# Editing a minibinder against a bacterial dienelactone hydrolase family protein

The target is a dienelactone hydrolase family protein from bacteria.

Target sequence: MSLAAIQDVAFPASTGRPMRAALALGNGGARRPGSFVIHEIFGLNDDIRRITARVADLGYVALAPDLFDTGSARVLCVLRAFLALRRREGPAFADLEAARAWLARRPEVDAARTGVVGFCLGGGFALVYAVRAPLAAAGVFYGEVPKSAEELRGVCPVVAGYGGRDRLFASQGRRLEELLAELRVPHDVHVYSGAGHSYMSRHTGAMATLAAWGPMAVGFNADAEADSWRRIEAFFRTHLG

Starting binder sequence: MELDPDKKQEFELDGVPVSITPLDDGDSHEYLIHFKDDDDIYDIFINEKTGSVGMAIYSLDKKSQGMPFADN

Predicted starting complex, target first:
């Protein structure tokens, strides 16, 4: 059970505009590792706040920036985020760097030990950002994977999970493992045969129901989620502290 | 850019053709974002009022198995 409380914070984004975020300090001694949580296409919602608290319960100072807190309509934020991810650059990456710099200055955080975990859209961002940022570990959950090893050269150790029923992303999980092995990067990549996309999230409503029938087989899977958290905990303990 | 709730908008963003189509179903504020980037087609459904999001991604790469409705 999560016991970590969520605090709402704000700090300058890359543009200077205030960016909201969820912060979970968790329990522990002074100067613990920090970790980001990068949200799905739904933005910073209660589900991501729950996940942020779970990361804090592992012993980290956890921060989930709201990448969609830009002043623009949600449609435009989502579009810009997908294109930025595909181009490997754009304002969202600068905002993640602003969030990293802010987290690194927290008195509770050991700036030398920072990780990231991301989900769906945020999984893709976590992976790409981890290539260029000084991170010690990255969790990549059902996120887009670059097609070549060159795009991942220099990435930190990676723990990742994909759903085997996800017709669009299961093969990307297999590719991620192959690419990381080729690069000799420490990794733990798992494809869960009974799970689909977003298996660690609790989505409801008509759109969630329709997505469950789609090619990504979107839906919560308790066994895959539990195993993923066990792997995150072990992996982050090894590589982040 | 300002969303038009009555008309489809078409434009290019960094060389990528994009369309945003309002899905007029009563007083819904639903939009379909459609774009193609390399071999992938993205259809993203967003309700601006509620924040609900749905997504479908289709691959045009004939080596890909990721078509949403292609059980083949």
């Amino acid at each position: 059970m999560s016991l970590a409380a969520i605090q709402d914070v704000a700090f300058p984004a890359s543009t200077g505009r205030p960016m909201r975020a969820a912060l979970a300090l968790g329990n522990g001694g002074a100067r613990r590792p920090g970790s980001f949580v990068i949200h799905e296409i739904f933005g910073l919602n209660d589900d991501i706040r729950r996940i942020t608290a779970r990361v804090a319960d592992l012993g980290y100072v956890a921060l989930a920036p709201d990448l969609f807190d830009t002043g623009s309509a949600r449609v435009l934020c989502v579009l810009r985020a997908f294109l930025a991810l595909r181009r490997r650059e754009g304002p969202a990456f600068a905002d993640l760097e602003a969030a990293r710099a802010w987290l690194a200055r927290r008195p509770e955080v050991d700036a030398a030990r920072t990780g990231v975990v991301g989900f769906c859209l945020g999984g893709g961002f976590a992976l790409v950002y981890a290539v260029r940022a000084p991170l010690a570990a990255a969790g990549v959950f059902y996120g887009e994977v670059p097609k070549s090893a060159e795009e991942l050269r220099g990435v930190c150790p990676v723990v990742a999970g994909y759903g085997g029923r996800d017709r669009l992303f299961a093969s990307q999980g297999r590719r991620l493992e192959e690419l990381l092995a080729e690069l000799r990067v420490p990794h733990d990549v798992h494809v869960y045969s009974g799970a689909g996309h977003s298996y660690m999230s609790r989505h409801t409503g008509a759109m969630a129901t329709l997505a469950a029938w789609g090619p990504m087989a979107v839906g919560f899977n308790a066994d895959a989620e539990a195993d993923s958290w066990r792997r995150i905990e072990a992996f982050f303990r090894t590589h982040l502290g | 850019m300002e969303l038009d709730p009555d008309k489809k908008q078409e434009f290019e963003l960094d060389g990528v053709p994009v369309s945003i189509t309002p899905l007029d179903d009563g007083d819904s504020h639903e939009y379909l974002i459609h774009f193609k980037d390399d071999d992938d087609i993205y259809d993203i459904f967003i309700n601006e009022k509620t924040g609900s999001v749905g997504m479908a991604i289709y691959s045009l790469d004939k080596k890909s198995q990721g078509m949403p409705f292609a059980d083949n």

All structures and binding effects described here are predicted by computation, and none has been measured.

## A binder loop and the sixth strand

Problem: Binder loop residue D39 has no steady contact with the target. What happens when D39N removes its charge?

Solution: The edit is predicted to be harmless, and the starting design stays. N39 only grazes target K147, while binder D40 loses its salt bridge to target R86 at no apparent cost.

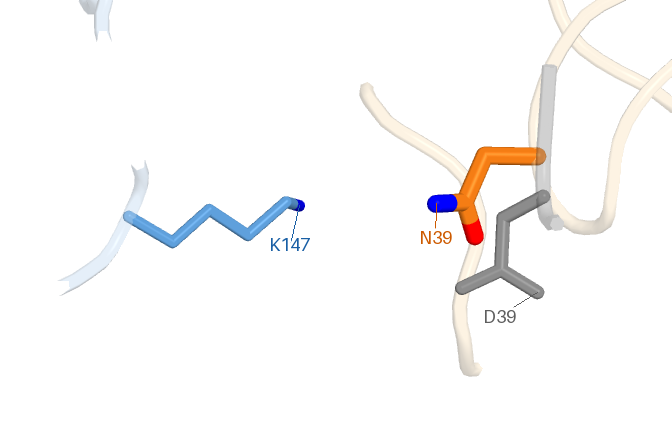
D39N near target K147, with the old side chain gray, the new one orange and the target blue. Dashes in these pictures mark polar contacts in a single prediction; the text goes by what most predictions agree on, which may be fewer bonds.

Problem: P68, on the binder's sixth strand, only brushes target P215. How does P68M fare?

Solution: This mutant ranks far higher and becomes the best design so far. M68 nestles against target I41, F42, C120, H197 and M216, probably filling a largely hydrophobic pocket that proline cannot reach. Backbone hydrogen bonds also appear from binder G51 to target R74 and from binder D71 to target T204.

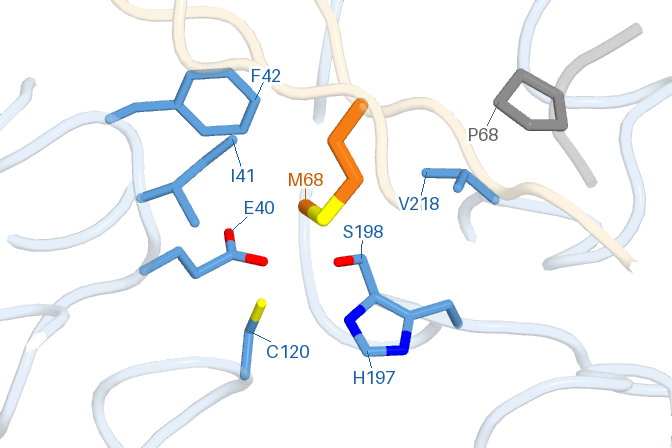
P68M among target I41, F42, C120 and H197, with the old binder laid onto the new pose.

## The target helix and the binder's tail

Problem: Binder I33, on the third strand, rests against V75 and L79 of a target helix. What does I33N do?

Solution: The mutant is expected to be a much weaker binder and is dropped. N33 keeps target L79 but loses V75, and binder F11 and V18 also lose L79. A polar amide likely disturbs this greasy cluster.

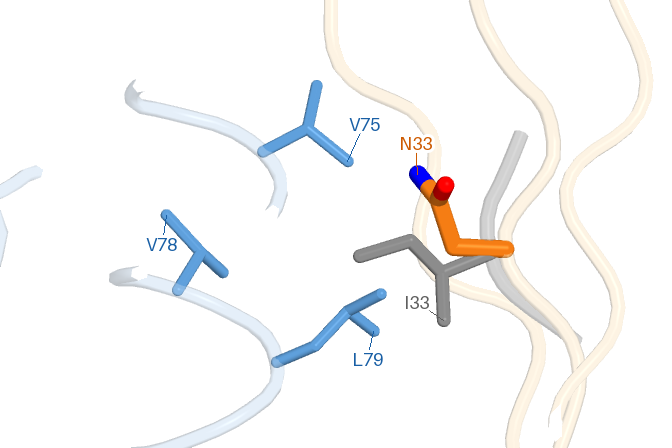
I33N beside target V75, V78 and L79.

Problem: V16, on the binder's second strand, touches target L83. Does the extra carbon of V16I matter?

Solution: The mutant ranks about the same, so valine stays. I16 keeps target L83 and adds R87, a reminder that an extra contact need not bring a gain.

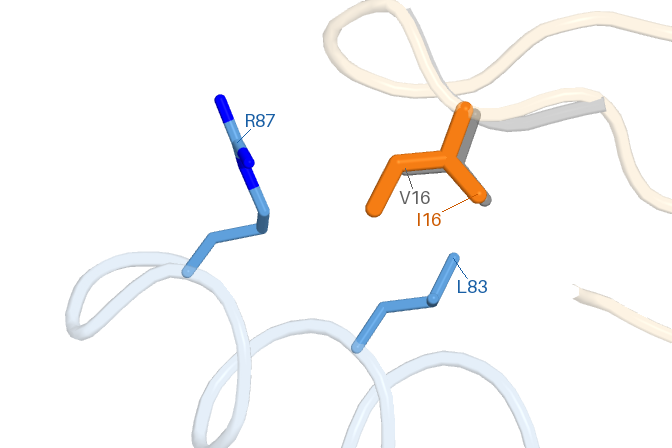
V16I beside target L83 and R87.

Problem: F11, on the binder's first strand, leans on target L79. What comes of adding a hydroxyl with F11Y?

Solution: The edit is predicted to be harmful and is set aside. Y11 has no steady target contact, perhaps because its hydroxyl fits poorly among hydrophobic neighbors.

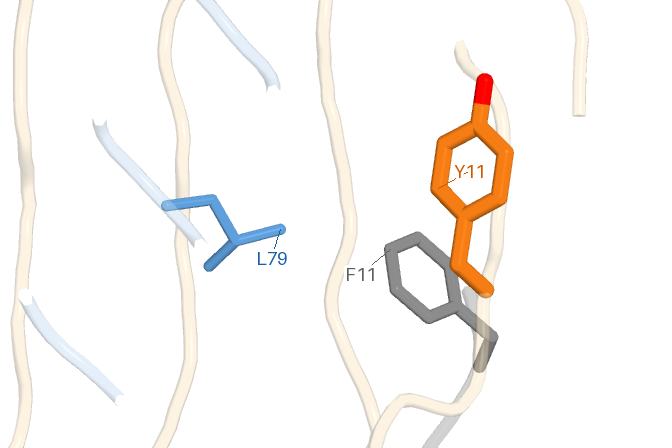
F11Y beside target L79.

Problem: In the binder's tail, D71 shares a backbone hydrogen bond with target T204. How does D71N compare?

Solution: It ranks lower, and D71 stays. The bond disappears, and N71 only skims target N45. Aspartate may help position the tail, even though the bond itself joins backbone atoms.

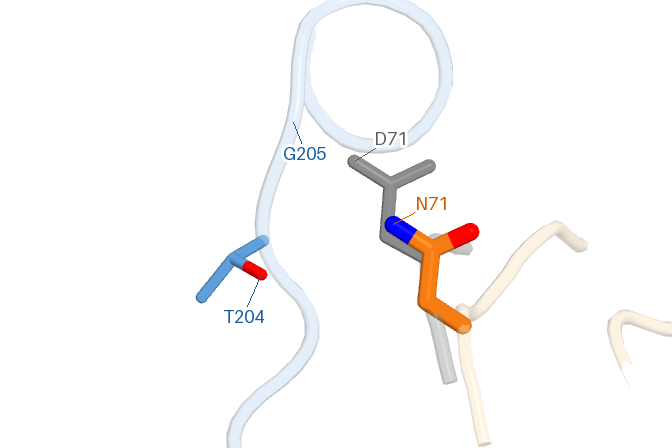
D71N near target T204 and G205.

Problem: Binder L13, on the first strand, lies against target L79 and L83. What happens when L13E puts a charge there?

Solution: The edit is predicted to boost binding and is carried forward with P68M. E13 still touches both leucines and adds a salt bridge to target R80. Its carbon stem apparently preserves the packing while its tip reaches the arginine.

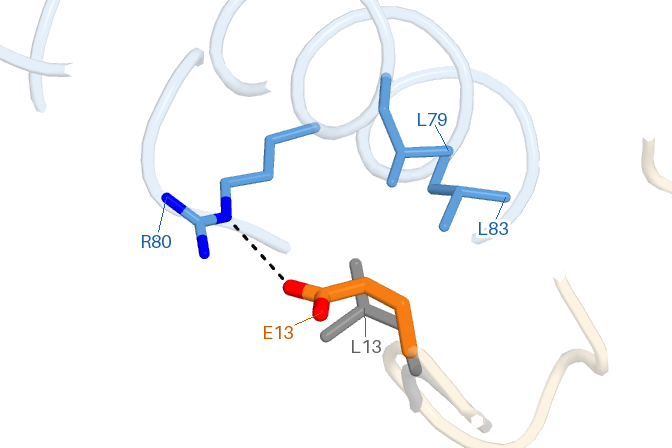
L13E with target L79, R80 and L83.

Problem: Binder loop residue E48 touches target R74 and V75 and hydrogen-bonds to their backbone. What does shortening it with E48D do?

Solution: The ranking hardly moves, and E48 is retained. D48 makes only glancing contact with target V75. The contacts do not explain why losing the bonds costs so little.

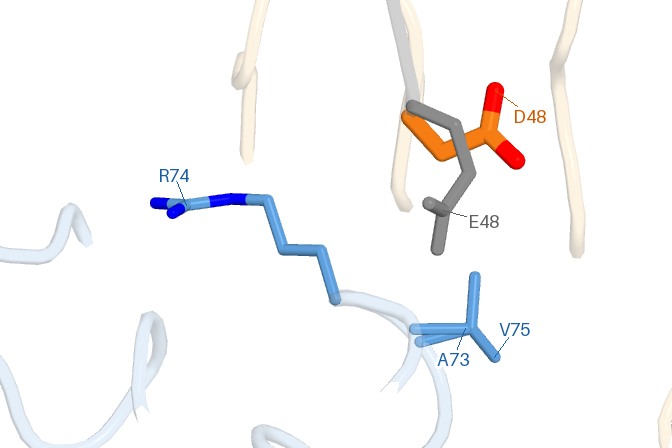
E48D near target A73, R74 and V75.

Problem: Y42, on the binder's fourth strand, sits against target F82 and R86. How does Y42G fare?

Solution: It is predicted to diminish binding sharply and is discarded. G42 has no steady target contact, and binder F35 loses target L79. Removing the ring probably leaves a gap, and glycine may also loosen the strand.

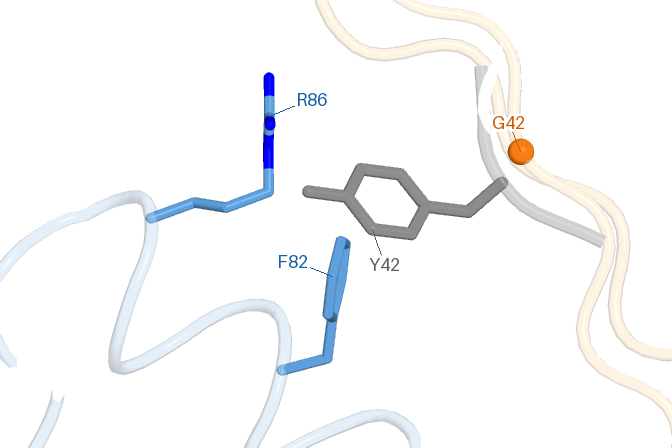
Y42G beside target F82 and R86.

Problem: Binder I33 now touches target V75, V78 and L79. What does the larger side chain of I33Y bring?

Solution: The mutant ranks far lower, so I33 stays. No reliable bound arrangement emerges, leaving its contacts unknown. Tyrosine may be too bulky for a site that, judging by I33N, also dislikes polarity.

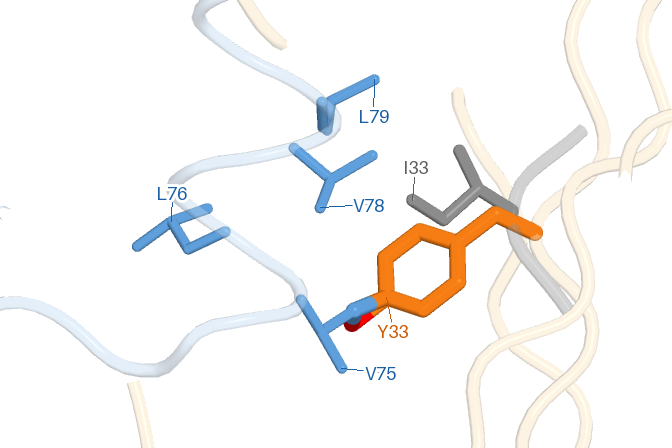
I33Y with target V75, L76, V78 and L79.

Problem: Besides making its backbone bond, binder D71 now rests on target T204 and G205. What about a hydrophobic replacement, D71L?

Solution: This is expected to be a weaker binder and is not kept. L71 contacts target M207 instead. As with asparagine, the T204 bond is gone, again suggesting a displaced tail.

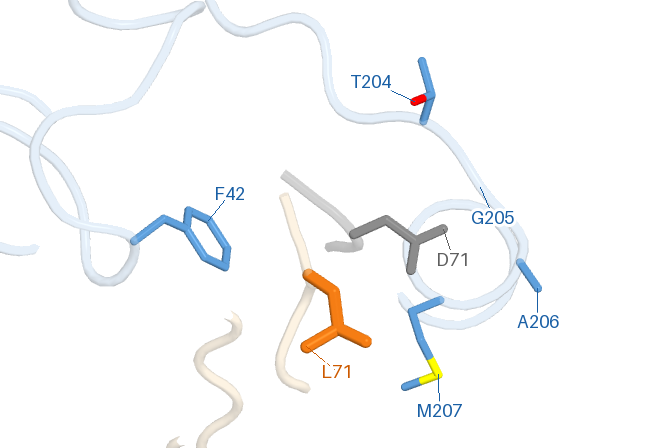
D71L near target T204, G205 and M207.

## The binder's fourth, fifth and sixth strands

Problem: Binder I46, on the fourth strand, meets target V75 and V78. What follows when I46V trims one carbon?

Solution: The mutant is expected to be a much stronger binder, and I46V joins L13E/P68M in the best design so far. V46 keeps both target valines and adds R74. Elsewhere, binder D14, E48 and S59 gain contacts with target R87, A73 and L168, respectively, though a few others are lost. The smaller side chain may let the sheet settle better against the helix.

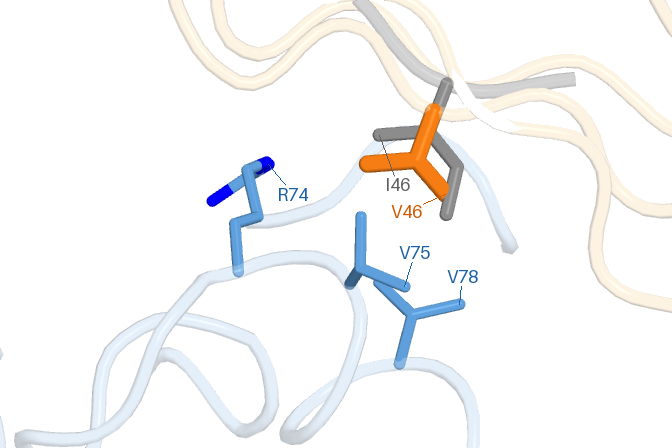
I46V beside target R74, V75 and V78.

Problem: Binder Y42 touches target F82 and R86 and, in this design, hydrogen-bonds to R86. How does Y42W compare?

Solution: The edit is predicted to be harmless but is not adopted. W42 touches both residues without the hydrogen bond. Together with Y42G, this suggests that the aromatic surface matters more than the hydroxyl.

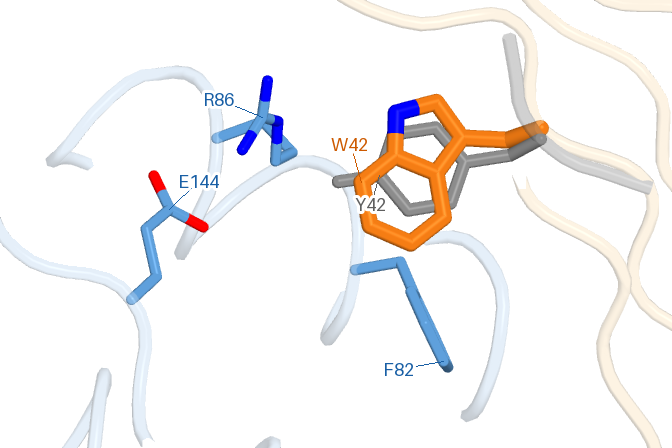
Y42W with target F82, R86 and E144.

Problem: G66, on the binder's sixth strand, lightly brushes target L168, P215 and M216. What does giving it a side chain with G66I do?

Solution: The mutant ranks lower, and glycine stays. I66 still only brushes those residues. Binder M67 gains contacts, but binder F35 loses target F82 and binder D39 loses a salt bridge to target K147. The added bulk may shift how the binder sits.

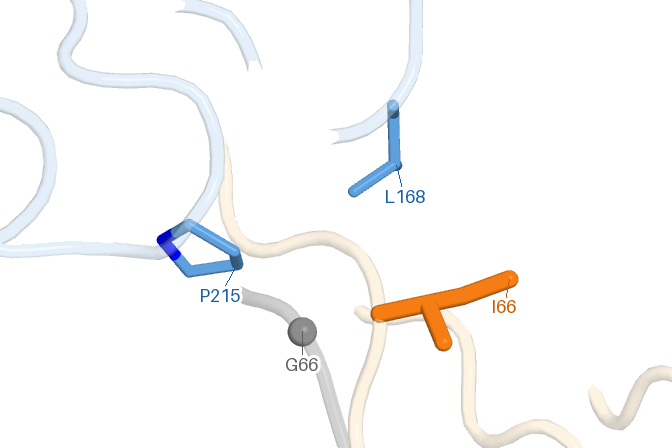
G66I near target L168 and P215, with the old binder laid onto the new pose.

Problem: Binder D40, on the fourth strand, forms a salt bridge with target R86. What is the effect of D40Y?

Solution: It is predicted to diminish binding and is dropped. Y40 trades the bridge for contact with target L168, while binder S59, K62 and S64 lose their holds on target L168, S171 and P215. Since the D39N mutant tolerates losing that bridge, these wider losses may matter more.

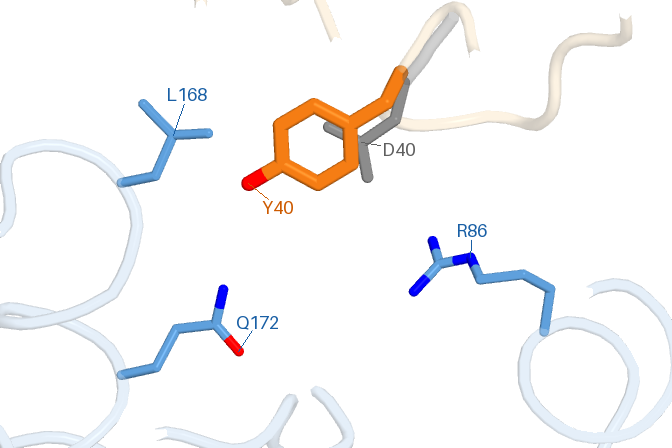
D40Y with target R86, L168 and Q172.

Problem: M55, on the binder's fifth strand, lies against target I41 and F82. Does branching the side chain with M55I make a difference?

Solution: The edit is predicted to be harmful, so M55 remains. I55 has the same partners, which leaves the result unexplained locally. Farther away, binder E13 loses target L79 and binder S59 loses target L168, hinting that flexible methionine allows a better overall fit.

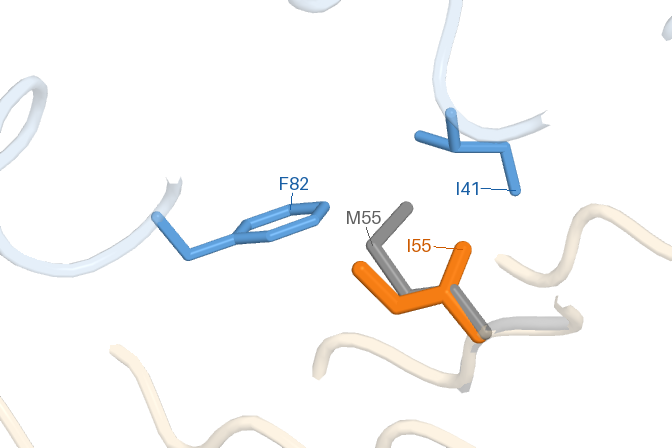
M55I beside target I41 and F82.

## The target loop around T204

Problem: Binder D71 still touches target T204 and G205, with its backbone bonded to T204. What happens with the rigid ring of D71P?

Solution: This mutant ranks far lower and is discarded. P71 only grazes target F42 and T204. It loses the backbone bond, as asparagine and leucine do, and proline's restricted geometry and missing amide hydrogen plausibly add to the penalty.

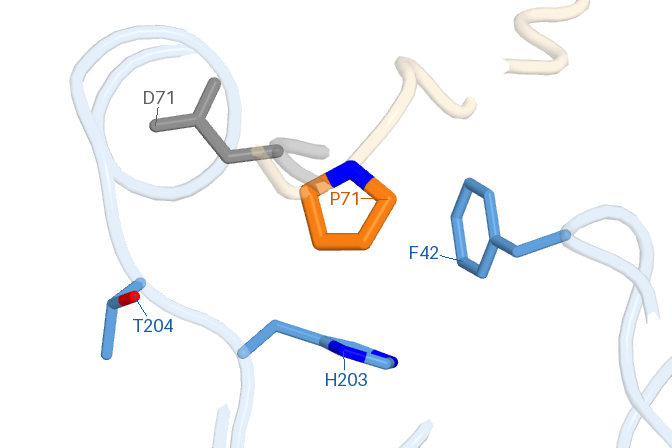
D71P near target F42, H203 and T204, with the old binder laid onto the new pose.

Problem: A70, in the binder's tail, contacts target F42 and H203. How does A70N fare?

Solution: Predicted binding is about unchanged, and alanine stays. N70 keeps both contacts and hydrogen-bonds to the backbone of target T204, but binder F69 loses its backbone bond to target A208. The gain and loss may cancel.

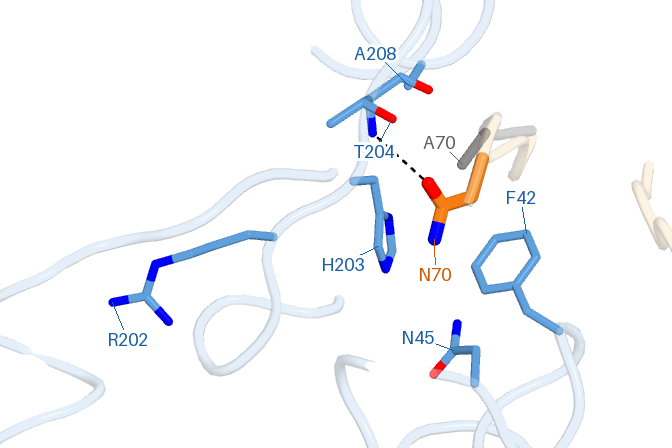
A70N among target F42, H203, T204 and A208.

## What this target wants from a binder

The best design overall carries L13E/I46V/P68M. It ranks far higher than the start, and its interface is predicted with confidence.

Final binder sequence: MELDPDKKQEFEEDGVPVSITPLDDGDSHEYLIHFKDDDDIYDIFVNEKTGSVGMAIYSLDKKSQGMMFADN

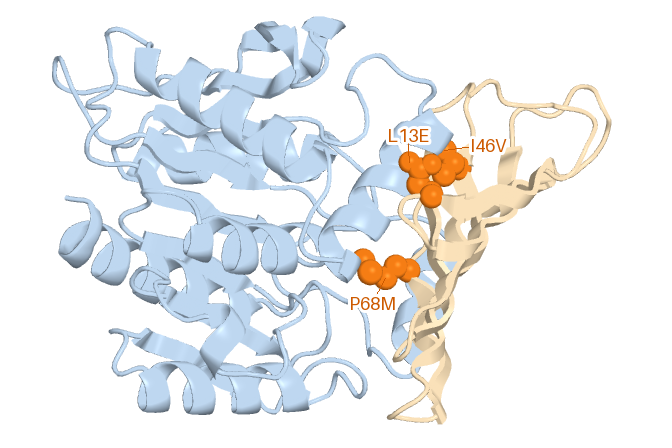
The whole final complex, with the target pale blue, the binder pale orange and the side chains of L13E/I46V/P68M as orange spheres.

The predictions favor a closely fitted hydrophobic sheet against target V75, V78, L79, F82 and L83. On the binder, that means phenylalanine at 11, isoleucine at 33, the smaller valine at 46, flexible methionine at 55 and an aromatic ring, tyrosine or tryptophan, at 42. At the rim, glutamate at 13 keeps the packing while pairing with target R80.

Away from the helix, they favor methionine at binder position 68, reaching the pocket around target I41, F42 and H197. They also prefer aspartate at 71, the only residue tried there that keeps the tail's backbone bonded to target T204.

They disfavor a polar or oversized residue at binder position 33, removal of the ring at 42, a hydroxyl at 11, branching at 55, added bulk at 40 or 66, and replacement of D71, especially by proline.